Side-chain choices for an antibody against RutC family protein UK114

The target is RutC family protein UK114: MAQLERKIIETSKNTPPPPFLSQAVSFNNMLFLSGSLGISKDTNKLVEGGAASEATQAIENIKNILEAGNSNLSQVLKTTIYLKDIKDYTAVNEVYFKYFNKDPPARTAFQVAVLPMNASVEIEVIAAVGNVVTSHAKL

The starting binder is an antibody Fv: VH: QVQLVQSGAEVKKPGASVKVSCKAFGYTFTDYFLHWVRQAPGQGLEWVGWIFPEAGITNYAQKFQGRVTMTRDTSISTAYMELSRLRSDDTAVYYCARLAVEKGAKDIWGQGTMVTVSS VL: DIQMTQSPSSVSASVGDRVTIACRASESVYFLLNWYQQRPGKAPQLLIYAADDLESGVPSRFSGSGSGTDFTLTINSLQPEDFATYYCQQYLEYPFTFGGGTKLEIK

Co-folded model of the target and the binder:
Amino acid sequence: MAQLERKIIETSKNTPPPPFLSQAVSFNNMLFLSGSLGISKDTNKLVEGGAASEATQAIENIKNILEAGNSNLSQVLKTTIYLKDIKDYTAVNEVYFKYFNKDPPARTAFQVAVLPMNASVEIEVIAAVGNVVTSHAKL
Amino acid sequence: QVQLVQSGAEVKKPGASVKVSCKAFGYTFTDYFLHWVRQAPGQGLEWVGWIFPEAGITNYAQKFQGRVTMTRDTSISTAYMELSRLRSDDTAVYYCARLAVEKGAKDIWGQGTMVTVSS
Amino acid sequence: DIQMTQSPSSVSASVGDRVTIACRASESVYFLLNWYQQRPGKAPQLLIYAADDLESGVPSRFSGSGSGTDFTLTINSLQPEDFATYYCQQYLEYPFTFGGGTKLEIK
């Protein structure tokens, strides 16, 4: 019988993950990313400047992981956005729209009590792997 | 000094088009959304749309879809709003604005451009 | 679109008075509500960010409150420079929409 492959995805373009999670896992042409914070590889700290700056860095980190997993932003299926403060919603949306502005993925966003490292935003992504064609459902 | 400077007042006939310019000073033009908001005489404020200058991506209020075009020239840090098939109810002051979307940032508004549409 | 309804449309008041202005959204905007001040012939100026955060340089006699659909701008001890038109504005979703305005006139 053919084996199914559960592939651990990692890129050195980002800060190494802690030992209890992987940057992403792929299975059955699906890619599941861990939630990403606005951590700079160069400093290993959250970038300064608030939620918009953190969101920018988080999405750049996601791009690196997507590339390592044979995917890209246009193949993202679902995003989940965790906000420290709902007052940052529009600021984060403006950043988000710079990256997800054509046939955007399904999305959930909401405020949480606390994020790791006391971050202002965390972004979780599920994507498709490989050669993907986007089409619009009829009706 | 951070500022937005708009082109001068215009008088147009119904059916014509108008193109208003907005030049940015003192900040990185390509990093921020630029919004257009209008105000008819004696009336309130109405959002027209925005442009993201780096990519040239736009978003228009449905009311203006098909009549408004927002463009930019990044080499001179200037945005443009063109409104076509003008009607008398398009008479308004048109503002460009960099709107603050996070705490501590400041709104920057142009001085406004009066567009008068009359026969 | 989210409709913003302001009341009253105008108010006459004297220097030193306390004034409140109400703003209602047609659906919840959470805290994503700004207040603008506009003096005659001038561009609007951001007064209050995110329902209750005073913009830098705004006098402490201004305050905002509310969440969801109901918001209030309060001016304690009116000064001559406060006679202007005030607008609420939601920024939850596009199109951004403004209230109809409240003109504050000297009595």

The site is largely helical. The light chain (LC) covers target I86, K87, Y89 and T90, while the heavy chain (HC) meets target T90, A91, E94, F97, K98 and the loop residue N101. Antibody positions are labelled HC or LC and numbered sequentially along each chain.

All structures and outcomes here are computed, so each change in binding is a prediction rather than a measurement. Every trial makes a substitution in the working design, the best variant so far, and is compared with it.

1. HC H35D puts an aspartate in place of a CDR-H1 histidine that only grazes target E94. This is expected to reduce affinity, so the histidine stays. No reliable bound structure emerges, but repulsion between the new negative charge and the target glutamate is a plausible cause.

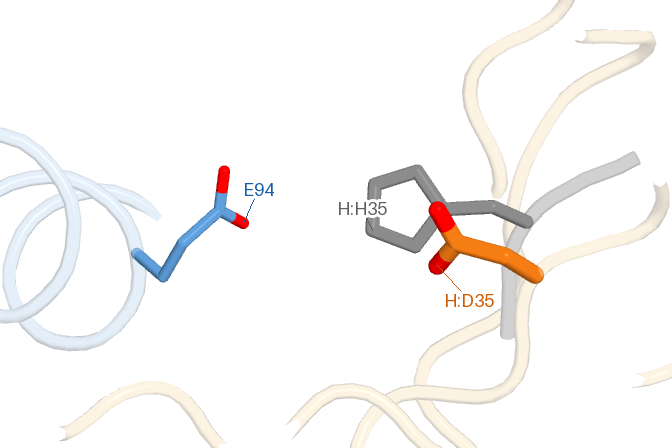
HC H35D beside target E94, with the old side chain in gray, the new one in orange and target residues in blue. Each close-up shows one of several predicted models, with close polar atoms joined by dashes; only those that persist from model to model count as bonds in the text.

2. LC L92F replaces a CDR-L3 leucine that rests against target Y89. The variant is predicted to bind more tightly and becomes the working design. Phenylalanine has the same partner, and its broad, flat ring probably fits the tyrosine better than a branched side chain does.

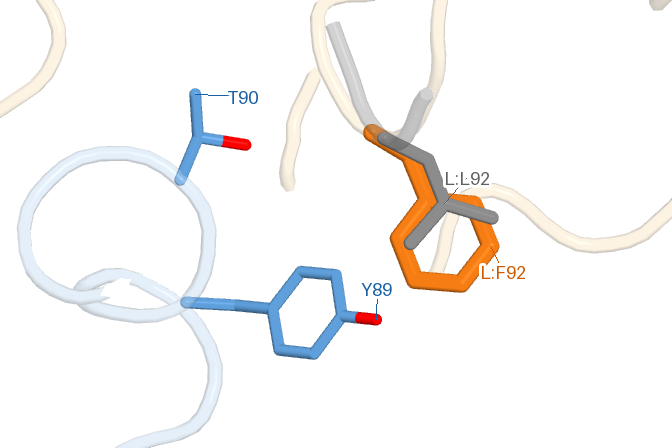
LC L92F with target Y89 and T90.

3. LC L32H changes a CDR-L1 leucine that lies against both target K87 and Y89. Predicted binding is far weaker, and leucine is retained. The complex cannot be modelled with confidence, though a polar ring may be a poor match for the tyrosine ring and the lysine's hydrocarbon stem.

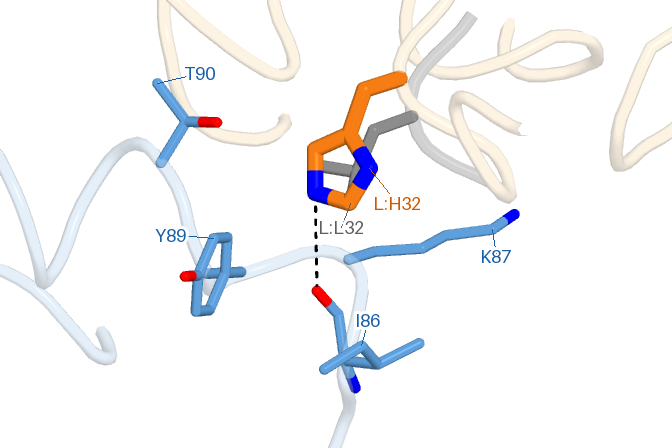
LC L32H with target I86, K87, Y89 and T90.

4. HC V101T swaps a methyl for a hydroxyl on the CDR-H3 valine that contacts target T90, A91 and E94. Affinity is expected to stay about the same, so valine remains. Threonine preserves those contacts and adds a hydrogen bond to E94, which may only repay the cost of stripping water from the polar groups.

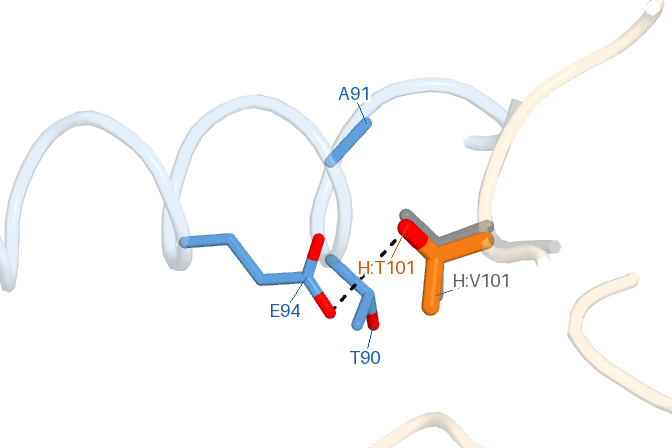
HC V101T with target T90, A91 and E94.

5. LC F92M exchanges the phenylalanine against target Y89 for methionine. The substitution is expected to reduce affinity sharply and is dropped. There is no dependable structure to inspect. Since leucine, phenylalanine and methionine are all hydrophobic, shape and rigidity probably matter here, and methionine is the most flexible of them.

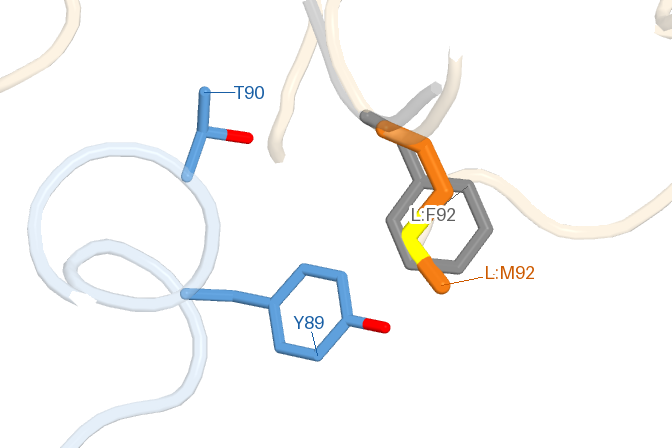
LC F92M with target Y89 and T90.

6. LC F96W enlarges a CDR-L3 phenylalanine that just reaches target T90. This is expected to enhance affinity, and it joins LC L92F in the working design. Tryptophan sits more fully against T90, which seems to outweigh the loss of a contact between LC Y94 and target F97.

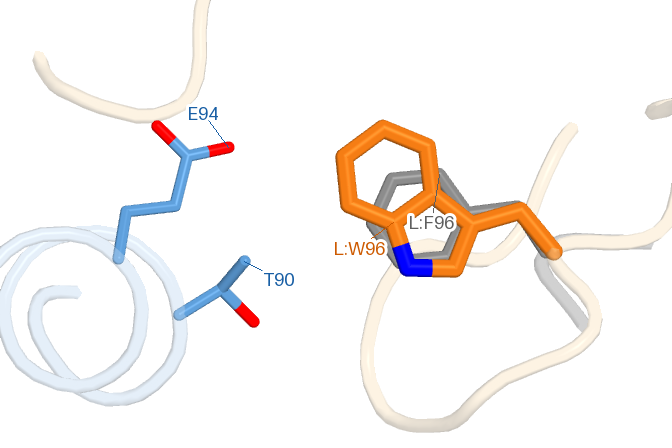
LC F96W with target T90 and E94.

7. LC Y91T shrinks a CDR-L3 tyrosine that lies against target T90 and hydrogen-bonds to it through the backbone. Predicted affinity hardly moves, and tyrosine is kept. Threonine also hydrogen-bonds to T90. Elsewhere, backbone hydrogen bonds form from HC V101 to target A91 and from LC A50 to target K87, and LC Y94 regains target F97, while HC D31 loses its backbone bond to target K98. These gains and losses may cancel.

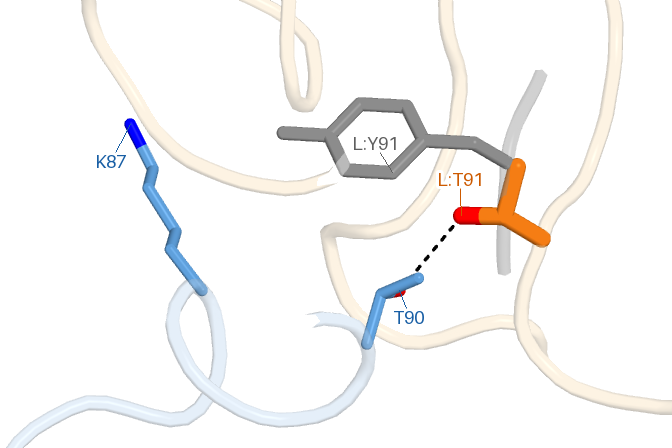
LC Y91T with target K87 and T90.

8. HC E102G removes a CDR-H3 side chain that skims target G49, A51, A52 and A91. The variant is predicted to bind about as well and is not adopted. Glycine makes no lasting contact, suggesting that the glutamate contributes little.

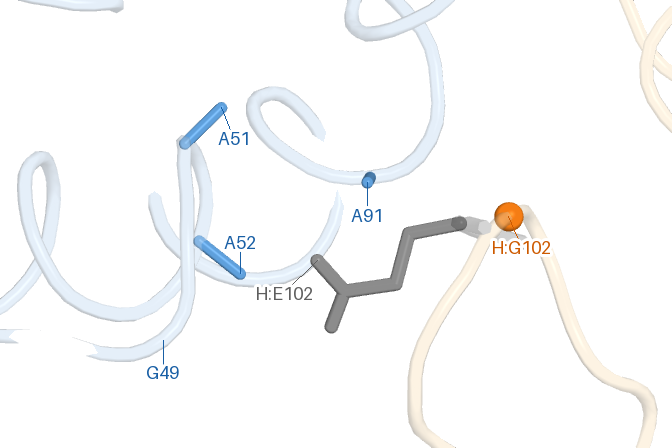
HC E102G with target G49, A51, A52 and A91.

9. LC A50Q lengthens a CDR-L2 alanine that touches target K87. Expected affinity is essentially unchanged, so alanine stays. Glutamine keeps the contact and hydrogen-bonds to the K87 backbone, but the working design's salt bridge from LC D53 to K87 disappears. One polar interaction appears to be traded for another.

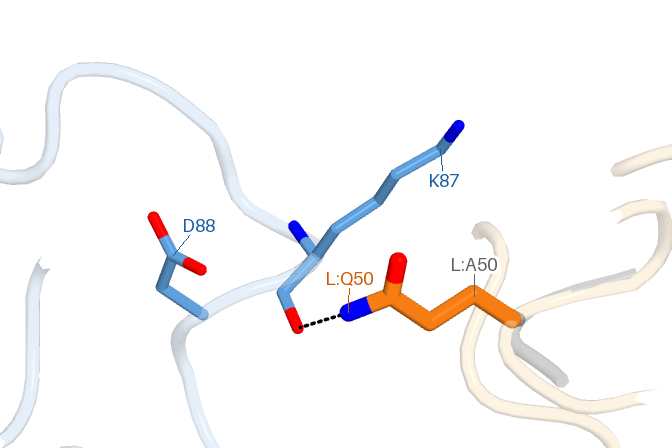
LC A50Q with target K87 and D88.

10. LC A50Y replaces the same alanine beside target K87 with an aromatic residue. Binding is predicted to hold level, and the working design stands. Tyrosine lies against the lysine, while LC D52 and LC D53 both lose their salt bridges to it. The ring's larger surface may make up the difference.

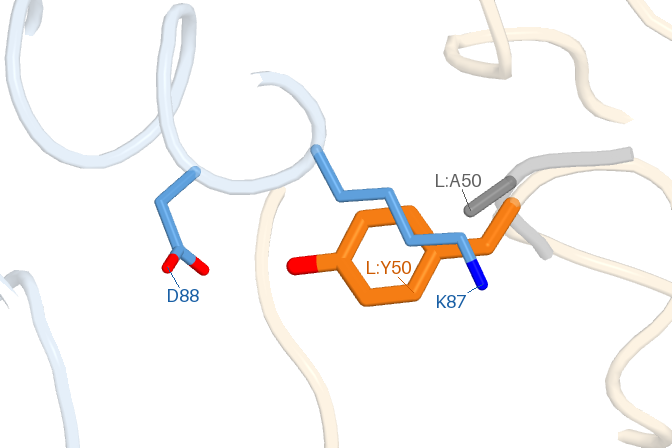
LC A50Y with target K87 and D88.

11. LC L32S puts a small, polar serine where leucine meets target K87 and Y89. This variant is predicted to bind far more weakly and is set aside. Its bound arrangement is uncertain, but serine probably leaves unfilled the space that leucine's nonpolar side chain occupies.

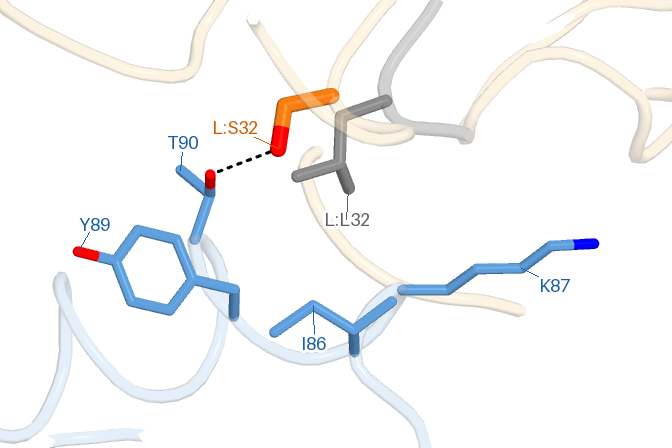
LC L32S with target I86, K87, Y89 and T90.

12. LC F31L trims a CDR-L1 phenylalanine in contact with target I86 and K87. The substitution is expected to enhance affinity and is carried forward. Leucine touches the same residues, so the contacts alone do not explain the gain. A smaller side chain may settle against them more easily.

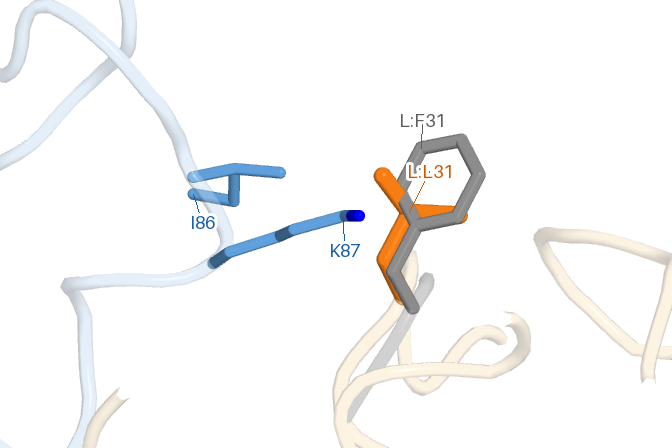
LC F31L with target I86 and K87.

13. HC E102Y replaces the glutamate, now in marginal contact with target A52 and A91. Weaker binding is predicted, so glutamate remains. Tyrosine does rest against A91, yet the closer contact does not pay off. Given that glycine is tolerated, the ring's bulk may be the problem.

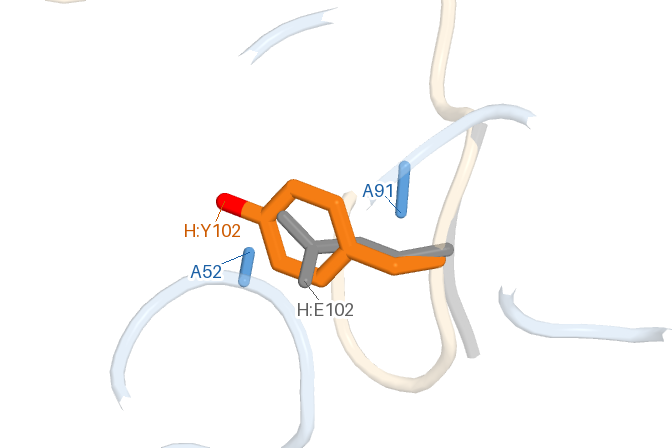
HC E102Y with target A52 and A91.

14. LC L32W substitutes tryptophan for the leucine against target K87 and Y89. It is expected to reduce affinity greatly and is discarded. No trustworthy model of the complex results, but crowding is plausible. Together with histidine and serine, this suggests that the position needs both leucine's size and its nonpolar character.

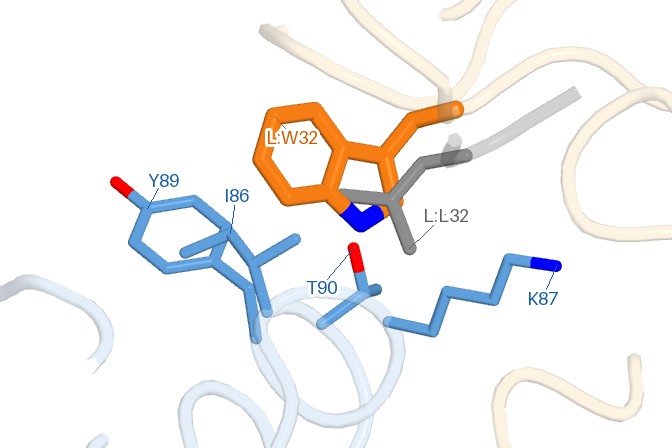
LC L32W with target I86, K87, Y89 and T90.

15. HC W50L shrinks a CDR-H2 tryptophan that leans on target F97. Little change in affinity is predicted, and tryptophan stays. Leucine only brushes F97, so close contact from this position appears dispensable, perhaps because other HC residues also cover that ring.

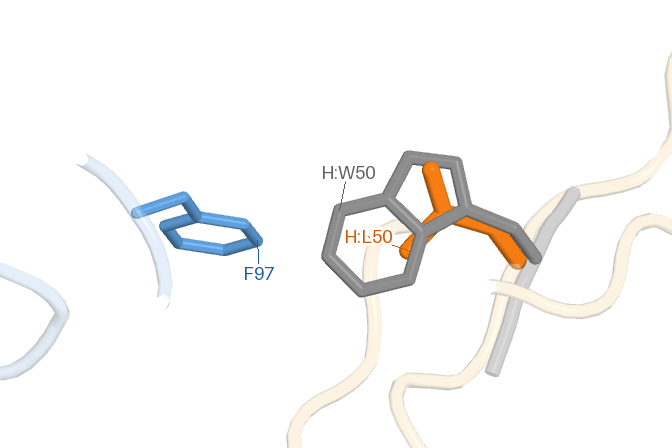
HC W50L with target F97.

16. LC L31Y puts a ring back where leucine contacts target I86 and K87. The variant is predicted to bind more weakly, and leucine is kept. Tyrosine has the same partners, so the contacts again offer no explanation. With both aromatic residues trailing leucine, a compact aliphatic shape seems to fit better.

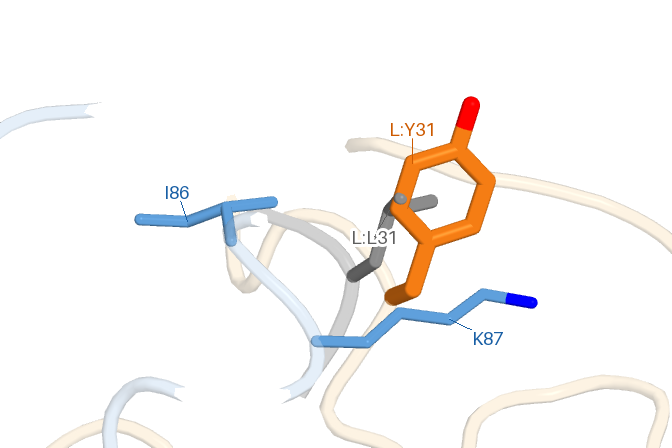
LC L31Y with target I86 and K87.

The best design overall carries LC F31L + LC L92F + LC F96W: VH: QVQLVQSGAEVKKPGASVKVSCKAFGYTFTDYFLHWVRQAPGQGLEWVGWIFPEAGITNYAQKFQGRVTMTRDTSISTAYMELSRLRSDDTAVYYCARLAVEKGAKDIWGQGTMVTVSS VL: DIQMTQSPSSVSASVGDRVTIACRASESVYLLLNWYQQRPGKAPQLLIYAADDLESGVPSRFSGSGSGTDFTLTINSLQPEDFATYYCQQYFEYPWTFGGGTKLEIK

It is predicted to bind far more tightly than the starting antibody, although confidence in its modelled interface is moderate.

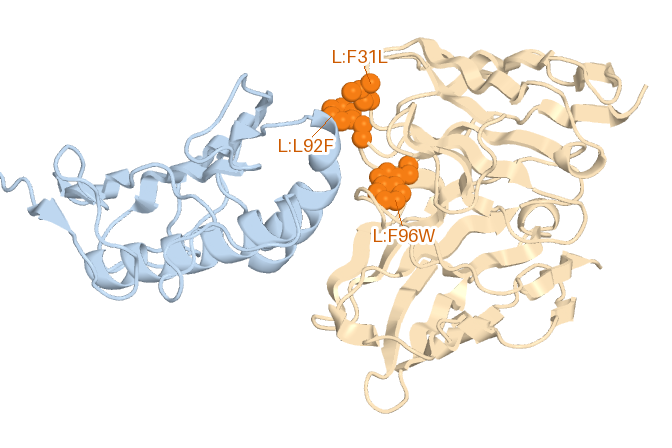
The final complex, with the target in pale blue, the antibody in pale orange and the side chains of LC F31L + LC L92F + LC F96W as orange spheres.

For this target, the predictions favor well-fitted nonpolar side chains along the stretch from I86 to T90. That means leucine at LC 31 against target I86 and K87, leucine at LC 32 against target K87 and Y89, phenylalanine at LC 92 against target Y89, and tryptophan at LC 96 against target T90. Around them, LC D52 and LC D53 form salt bridges with target K87, HC V101 spans target T90, A91 and E94, and hydrophobic HC residues cover target F97 and K98. There is more latitude at LC 50, LC 91, HC 50 and HC 101, though added hydrogen bonds bring no clear predicted gain.

The predictions argue most strongly against polar or oversized residues at LC 32 and flexible methionine at LC 92. They also disfavor aromatic rings at LC 31, bulky tyrosine at HC 102, and a negative charge at HC 35 beside target E94.